Engineer: The target is ribosomal protein uL15 from ray-finned fish: MRHYHLKRNTLFCPTINLDKLWTLVSEQTRVNYSKKPDGPAPIIDVVRAGFFKVLGKGKLPKQPVIVKAKYFSRRAEEKIKGVGGACVLTA

The starting minibinder is: PSPLERAIRILRQVIEILEEEVGEGEIPVALRLFFPKDPNKKSSINVYRGEQAEKVEEYPGDELFRAKNLREAIEILREQLRKLEAQQ

Backbone model:
Amino acid sequence: MRHYHLKRNTLFCPTINLDKLWTLVSEQTRVNYSKKPDGPAPIIDVVRAGFFKVLGKGKLPKQPVIVKAKYFSRRAEEKIKGVGGACVLTA
Amino acid sequence: PSPLERAIRILRQVIEILEEEVGEGEIPVALRLFFPKDPNKKSSINVYRGEQAEKVEEYPGDELFRAKNLREAIEILREQLRKLEAQQ
Repeated sequence: MRHYHLKRNTLFCPTINLDKLWTLVSEQTRVNYSKKPDGPAPIIDVVRAGFFKVLGKGKLPKQPVIVKAKYFSRRAEEKIKGVGGACVLTA
Repeated sequence: PSPLERAIRILRQVIEILEEEVGEGEIPVALRLFFPKDPNKKSSINVYRGEQAEKVEEYPGDELFRAKNLREAIEILREQLRKLEAQQ
């Protein structure tokens, strides 16, 4: 007999790709940070926005960004490095 | 801002982020850092915590540091910051 168990044991890991990363902040905020090249880089905390892992699909604007997440794909890490940013894993 | 100046500012911000989280116990940390001497190459900062810190392996060209907790990791990053600041 086949049991119809819900897959509750599957890891819950909401993901966001790089091409949607900046949608987590307002366009005005992004523009304001881009006008300050010698100022602080914006910090995008995807966990606070409901995501655990950052994936590497898409392109990032050419401006430094600090990204906080529980996980990063290698492709995401490389692209964040490419714009001069930082990857900070949170607990 | 020059690539060096940008690296210094990003590293300072990462340190501040981690200092705000320092009370999270004895979760291991790995730091994968790349601060090239060539000013045309981009720096990188990756901070791994917990299970992901244990899975991080060495990569040619990057420096890998392991720390038993955030406090130790922050000390390592501050030393790296001082080294970068000395290059200005």

Where do they meet?

Analyst: The binder's first helix lies across target Ile43 and Ile66, while its second strand pairs with target Cys87 and Leu89. All structures and binding outcomes here come from evaluating computed models, not from measurement.

Engineer: Binder Gln52 rests against target Tyr71 and Leu89. What does Gln52Glu do?

Analyst: Predicted affinity rises, making this variant the incumbent, the design that further edits build on. The contacts stay the same, so the charge may help by complementing nearby target Lys70.

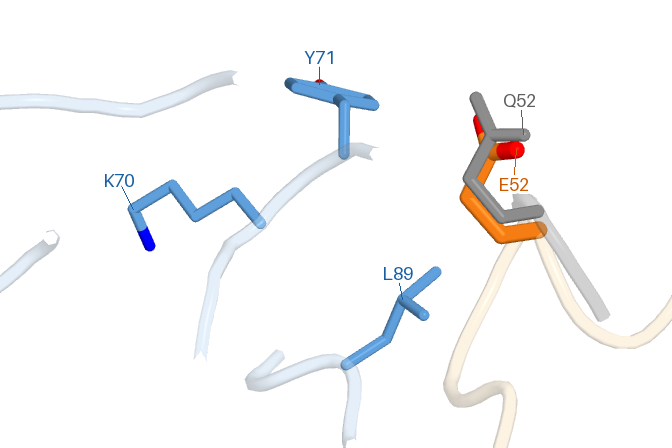
Gln52Glu, old side chain gray and new orange, with target Lys70, Tyr71 and Leu89 in blue. Here and below, any dashes link polar atoms that lie close in one sampled model; only those that persist from model to model count as bonds in the text.

Engineer: And Arg6Lys/Glu52Gln? Arg6 grazes target Pro64; Glu52 meets target Tyr71 and Leu89.

Analyst: It comes out far behind in the prediction. Lys6 has no steady partner, and binder Ile45 loses target Ala86. Gln52 keeps its contacts, but surrendering the charge probably contributes.

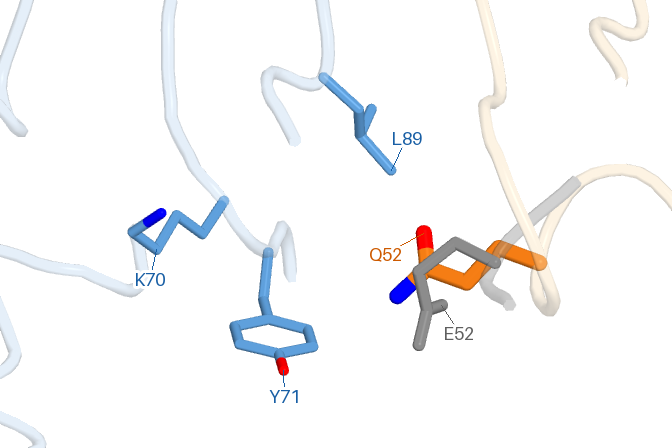
Glu52Gln beside target Tyr71 and Leu89.

Engineer: Pro1Ser/Leu18Phe/Tyr48Met? Pro1 touches target Pro37 and Asp38, Leu18 brushes target Val88, and Tyr48 contacts target Leu89 and hydrogen-bonds to target Glu77.

Analyst: The calculation strongly disfavors it and finds no reliable binding arrangement. Losing tyrosine's hydrogen bond is one possible cause.

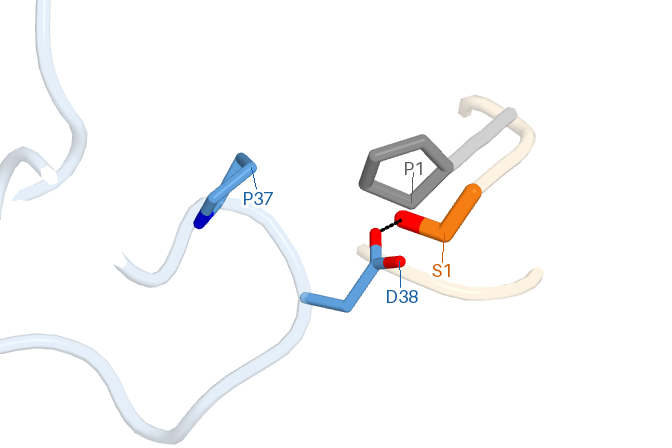
Pro1Ser near target Pro37 and Asp38.

Engineer: What about Ile17Phe/Glu21Val/Ile27Met? Ile17 sits against target Ile43, Ile66 and Lys68, Glu21 salt-bridges that lysine, and Ile27 skims target Ala91.

Analyst: Predicted affinity falls sharply, and the binder's placement becomes uncertain. Phenylalanine may crowd the helix contact, while valine cannot form the salt bridge.

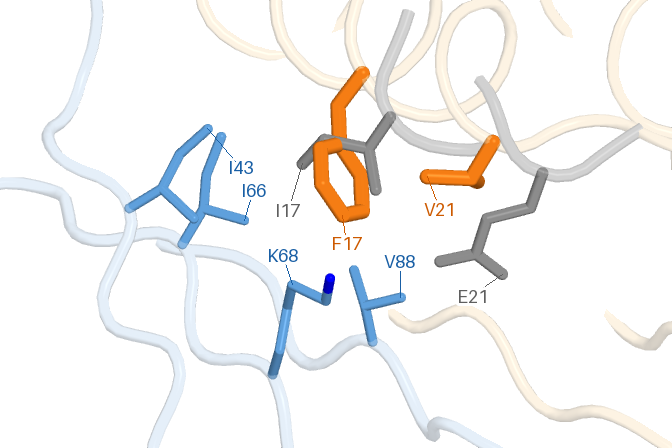
Ile17Phe/Glu21Val with target Ile43, Ile66 and Lys68.

Engineer: Lys42Gln/Asn46Gln? Lys42 only brushes target Lys81 and Gly82, as Asn46 does target Glu77 and Cys87.

Analyst: This pair is favored by the calculation and carried forward. Gln42 settles against target Val83 and Gly84, Gln46 meets target Cys87, and binder Ser44 hydrogen-bonds to target Gly85's backbone. Removing a positive charge near target Lys81 may help.

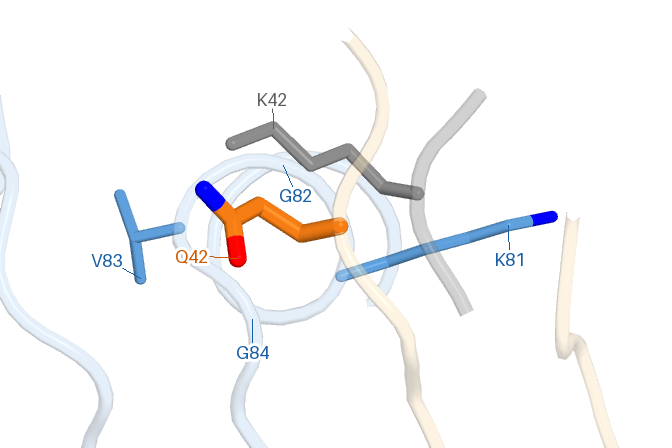
Lys42Gln beside target Lys81 through Gly84.

Engineer: Ile10 contacts target Ile66 and Ala86, and Tyr59 leans on target Arg74. How does Ile10Leu/Tyr59Arg fare?

Analyst: It comes out ahead in the prediction and becomes the incumbent. Leu10 touches target Ile66 and Gly85. Arg59 salt-bridges target Glu77, perhaps offsetting repulsion from target Arg74, though either edit could explain the gain.

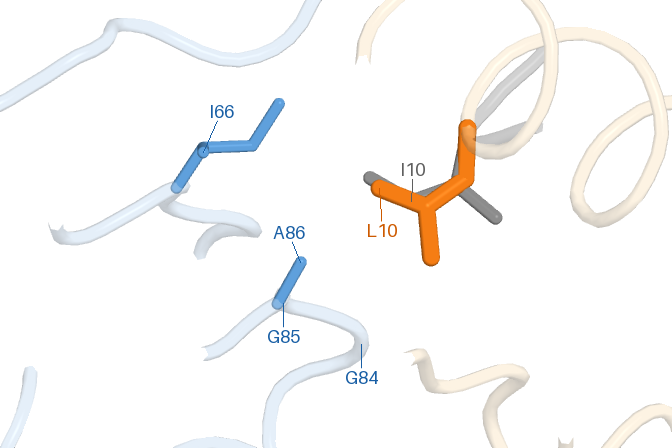
Ile10Leu with target Ile66, Gly85 and Ala86.

Engineer: Leu10Tyr/Glu21Leu? Leu10 has those contacts, and Glu21 pairs with target Lys68.

Analyst: Predicted affinity falls steeply, with no dependable docking. Tyrosine may be too bulky here, and leucine gives up the charge pairing.

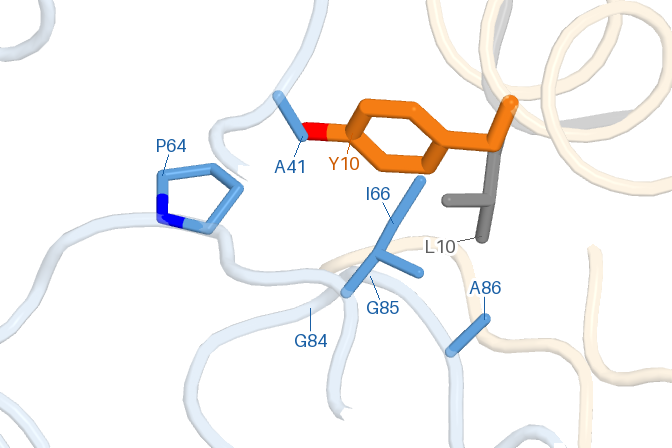
Leu10Tyr near target Ile66 and Gly85.

Engineer: Ile27 has no steady target contact. What about Ile27Glu?

Analyst: The prediction is essentially level, so the incumbent stays. Glutamate finds no partner either, suggesting this loop position contributes little.

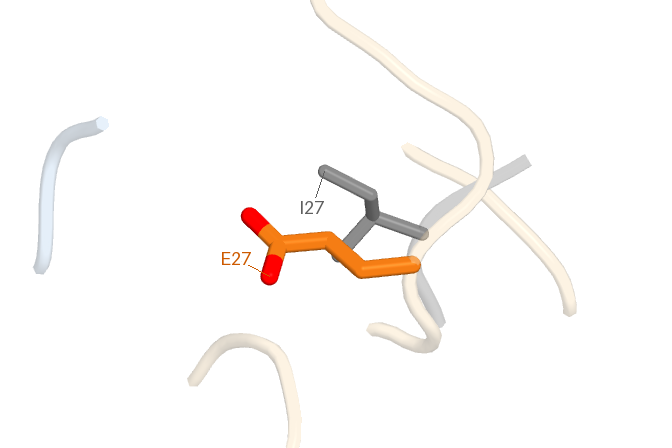
Ile27Glu, with no target residue close enough to draw.

Engineer: And Leu18Trp, where leucine just reaches target Val88?

Analyst: It is heavily disfavored by the calculation. Tryptophan presses against target Val88, and binder Ile45 gains a backbone hydrogen bond, so the contacts don't explain the loss. The large ring might strain the binder's own packing.

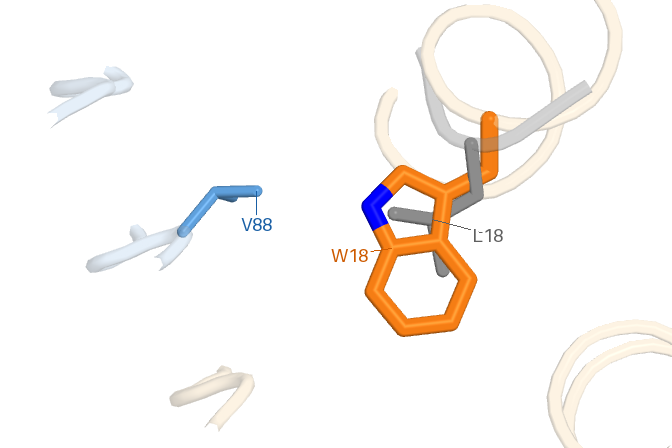
Leu18Trp beside target Val88.

Engineer: Glu21Asp/Arg49Leu? Glu21 salt-bridges target Lys68, and Arg49 lightly touches target Leu89, Thr90 and Ala91.

Analyst: Predicted affinity holds about steady, and neither edit is kept. Asp21 preserves the bridge, so a shorter acid seems sufficient. Leu49 fits more closely against the same three residues without evident benefit.

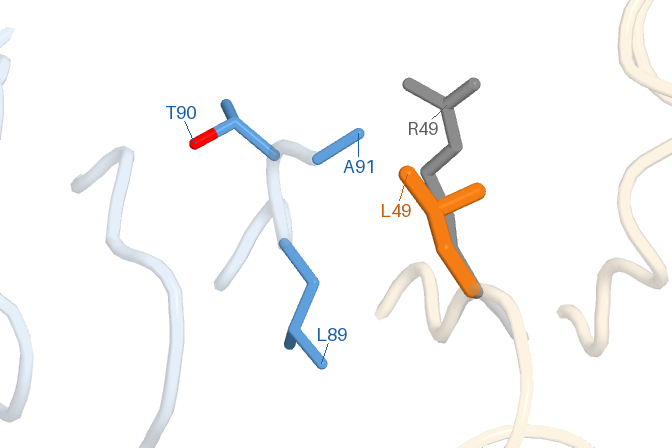
Arg49Leu with target Leu89, Thr90 and Ala91.

Engineer: Phe34Glu/Ser44Glu? Both old residues lie against target Lys81, and Ser44 hydrogen-bonds to target Gly85.

Analyst: The variant comes out behind in the prediction. Both glutamates salt-bridge target Lys81, but binder Asp62 loses its own bridge there, and serine's hydrogen bond disappears. Three acids may be competing for one lysine.

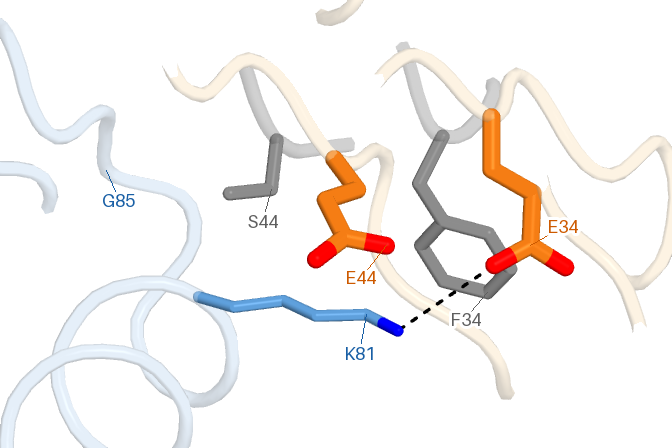
Phe34Glu/Ser44Glu near target Lys81 and Gly85.

Engineer: Arg9Lys/Leu10Met/Phe34Arg? Arg9 spans target Asp38 through Pro40, Leu10 meets target Ile66 and Gly85, and Phe34 touches target Lys81.

Analyst: Predicted affinity falls a long way. Lys9 retains only target Asp38, Met10 touches target Ile66 and Ala86, and Arg34 has no stable contact. Lost packing and extra positive charge near target Lys81 could both matter.

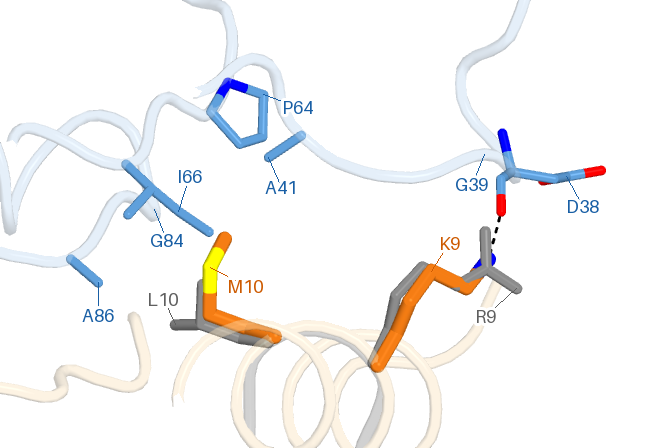
Arg9Lys/Leu10Met with target Asp38, Ile66 and Ala86.

Engineer: Gln46Asn/Val47Lys/Glu54Arg? Gln46 touches target Cys87; Val47 touches target Val88 and pairs with the backbone on either side; Glu54 has no steady contact.

Analyst: Predicted affinity rises, and all three carry forward. Asn46 adds a hydrogen bond to target Cys87's backbone, Lys47 to target Leu89's, and binder Ile45 to target Gly85's. Arg54 remains unengaged. Firmer strand pairing is a plausible reason, though no edit is isolated.

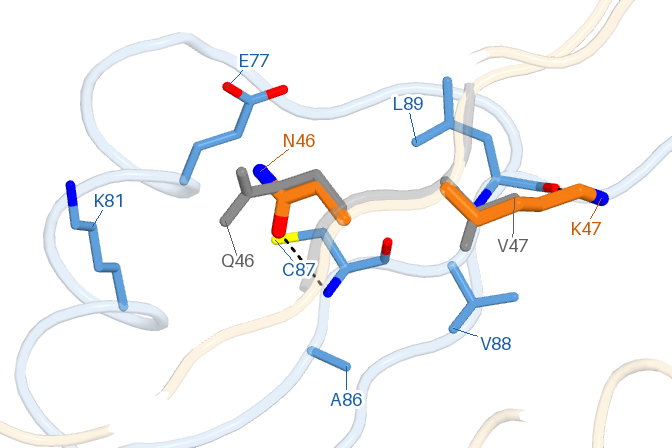
Gln46Asn/Val47Lys along target Cys87, Val88 and Leu89.

Engineer: Ser43Asp/Ile45Phe/Asn46Leu? Ser43 and Ile45 pair with target Gly85's backbone, and Ile45 and Asn46 bond to target Cys87's.

Analyst: That lands far behind in the prediction. Asp43 and Phe45 lose their bonds to target Gly85, Leu46 touches target Glu77 and Cys87 without bonding, and binder Lys47 loses backbone pairing with target Leu89. The strand appears to loosen at both ends.

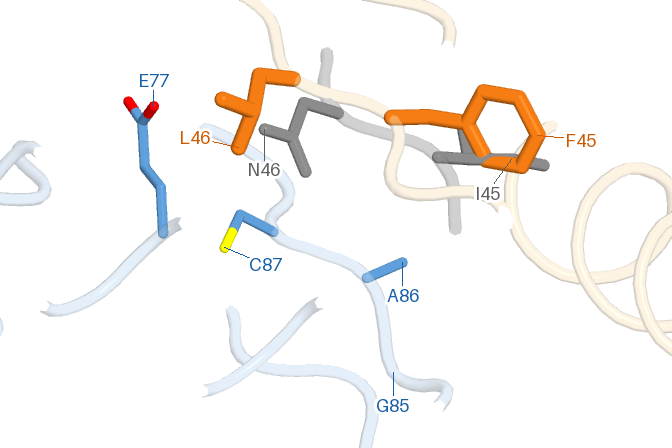
Ile45Phe/Asn46Leu near target Glu77, Gly85 and Cys87.

Engineer: Arg9Tyr/Ile17Val? Arg9 now salt-bridges target Asp38, and Ile17 contacts target Ile43, Ile66 and Lys68.

Analyst: The calculation roughly ties it with the incumbent, which stays. Tyr9 scarcely reaches target Asp38, and Val17 loses target Ile66, so those contacts may be dispensable.

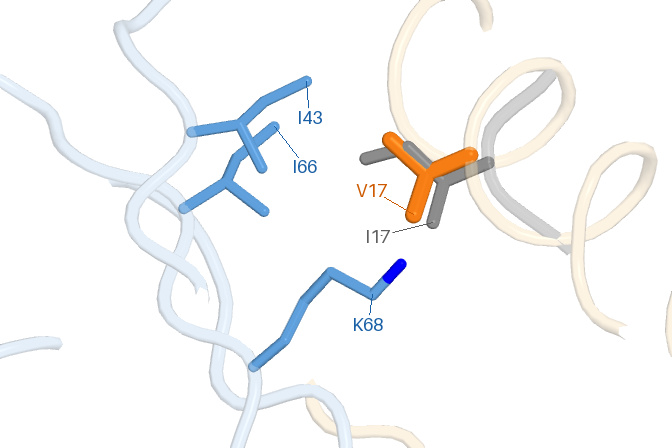
Ile17Val with target Ile43, Ile66 and Lys68.

Engineer: Tyr48Asn/Arg49Tyr/Arg59Glu? Tyr48 bonds to target Glu77, Arg49 lies along target Leu89 through Ala91, and Arg59 touches target Arg74.

Analyst: It is strongly disfavored by the calculation, and no trustworthy complex emerges. Asparagine may be too short to replace tyrosine, and Glu59 could repel target Glu77.

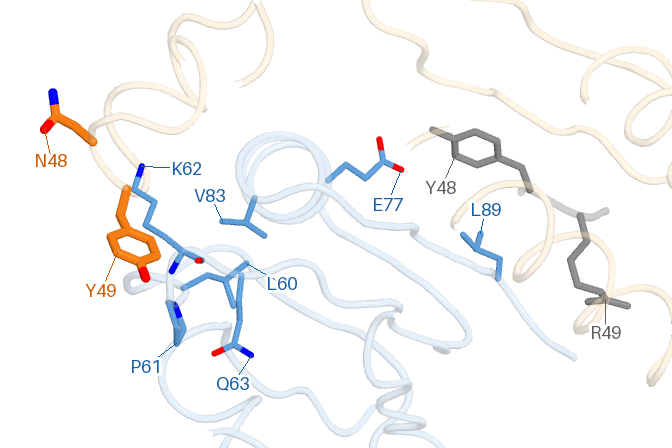
Tyr48Asn/Arg49Tyr laid onto the incumbent's pose, with target residues including Glu77 and Leu89.

Engineer: Arg9Glu/Tyr48Met/Arg49Met? The old residues engage target Asp38, Glu77 and the last three target residues, respectively.

Analyst: Predicted affinity falls greatly, leaving the placement unresolved. Glu9 may repel target Asp38. Every variant replacing Tyr48 fares this way, which implicates it, although other edits always accompany the change.

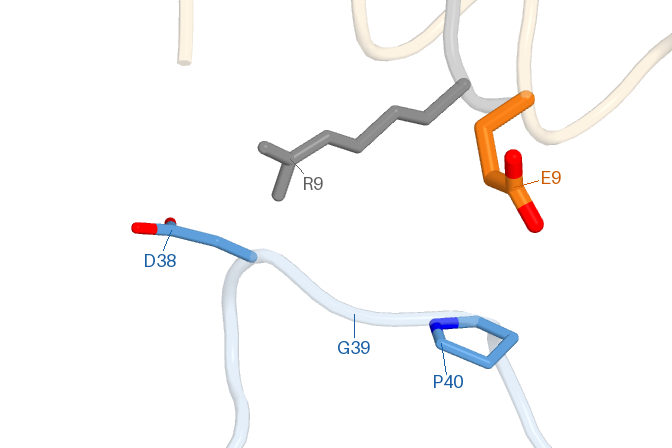
Arg9Glu near target Asp38, Gly39 and Pro40.

Engineer: Gln42Arg/Asn46Ser? Gln42 rests on target Val83 and Gly84, and Asn46 bonds to target Cys87.

Analyst: Predicted affinity is about unchanged, so the incumbent stands. Arg42 keeps both contacts, suggesting positive charge alone was not Lys42's drawback. Ser46 bonds to target Glu77 instead, possibly an even trade.

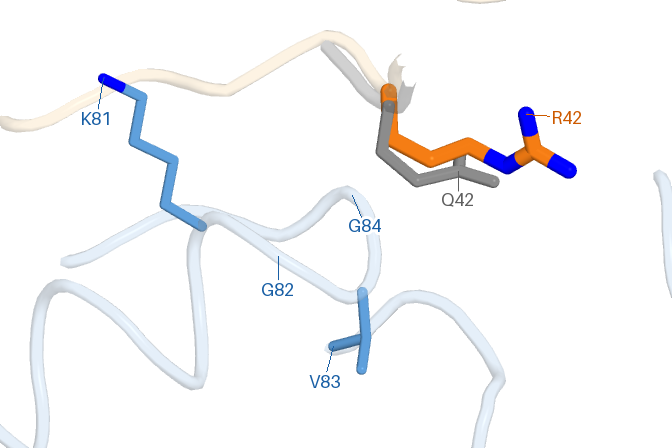
Gln42Arg beside target Lys81 through Gly84.

Engineer: Which design leads overall?

Analyst: Ile10Leu/Lys42Gln/Val47Lys/Gln52Glu/Glu54Arg/Tyr59Arg comes out far ahead of the start in the prediction, with a confidently modelled interface: PSPLERAIRLLRQVIEILEEEVGEGEIPVALRLFFPKDPNKQSSINKYRGEEARKVEERPGDELFRAKNLREAIEILREQLRKLEAQQ

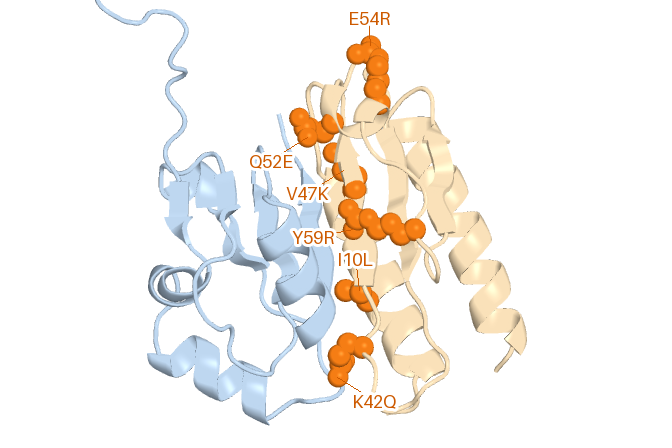
The final complex, target pale blue and binder pale orange, with changed side chains as orange spheres.

Engineer: What does this target want from a binder?

Analyst: The predictions favor a strand hydrogen-bonded along target Gly85 through Leu89, carrying Ser44, Ile45, a polar residue at 46, Lys47, and Tyr48 reaching target Glu77. On the binder's first helix, they favor modest aliphatic side chains at 10 and 17, facing target Ile66 and Ile43.

Around that core, the preferred binder has Phe34 and Asp62 at target Lys81, glutamine or arginine at 42, Arg59, and Glu52, the only gain isolated to one edit. An acid at 21 looks worth keeping, although the final model lacks its salt bridge.

The predictions discourage aromatic bulk at binder positions 10, 17, 18 and 45, replacing Tyr48, and crowding acids around target Lys81. Apart from Leu18Trp, those warnings rest on combined edits.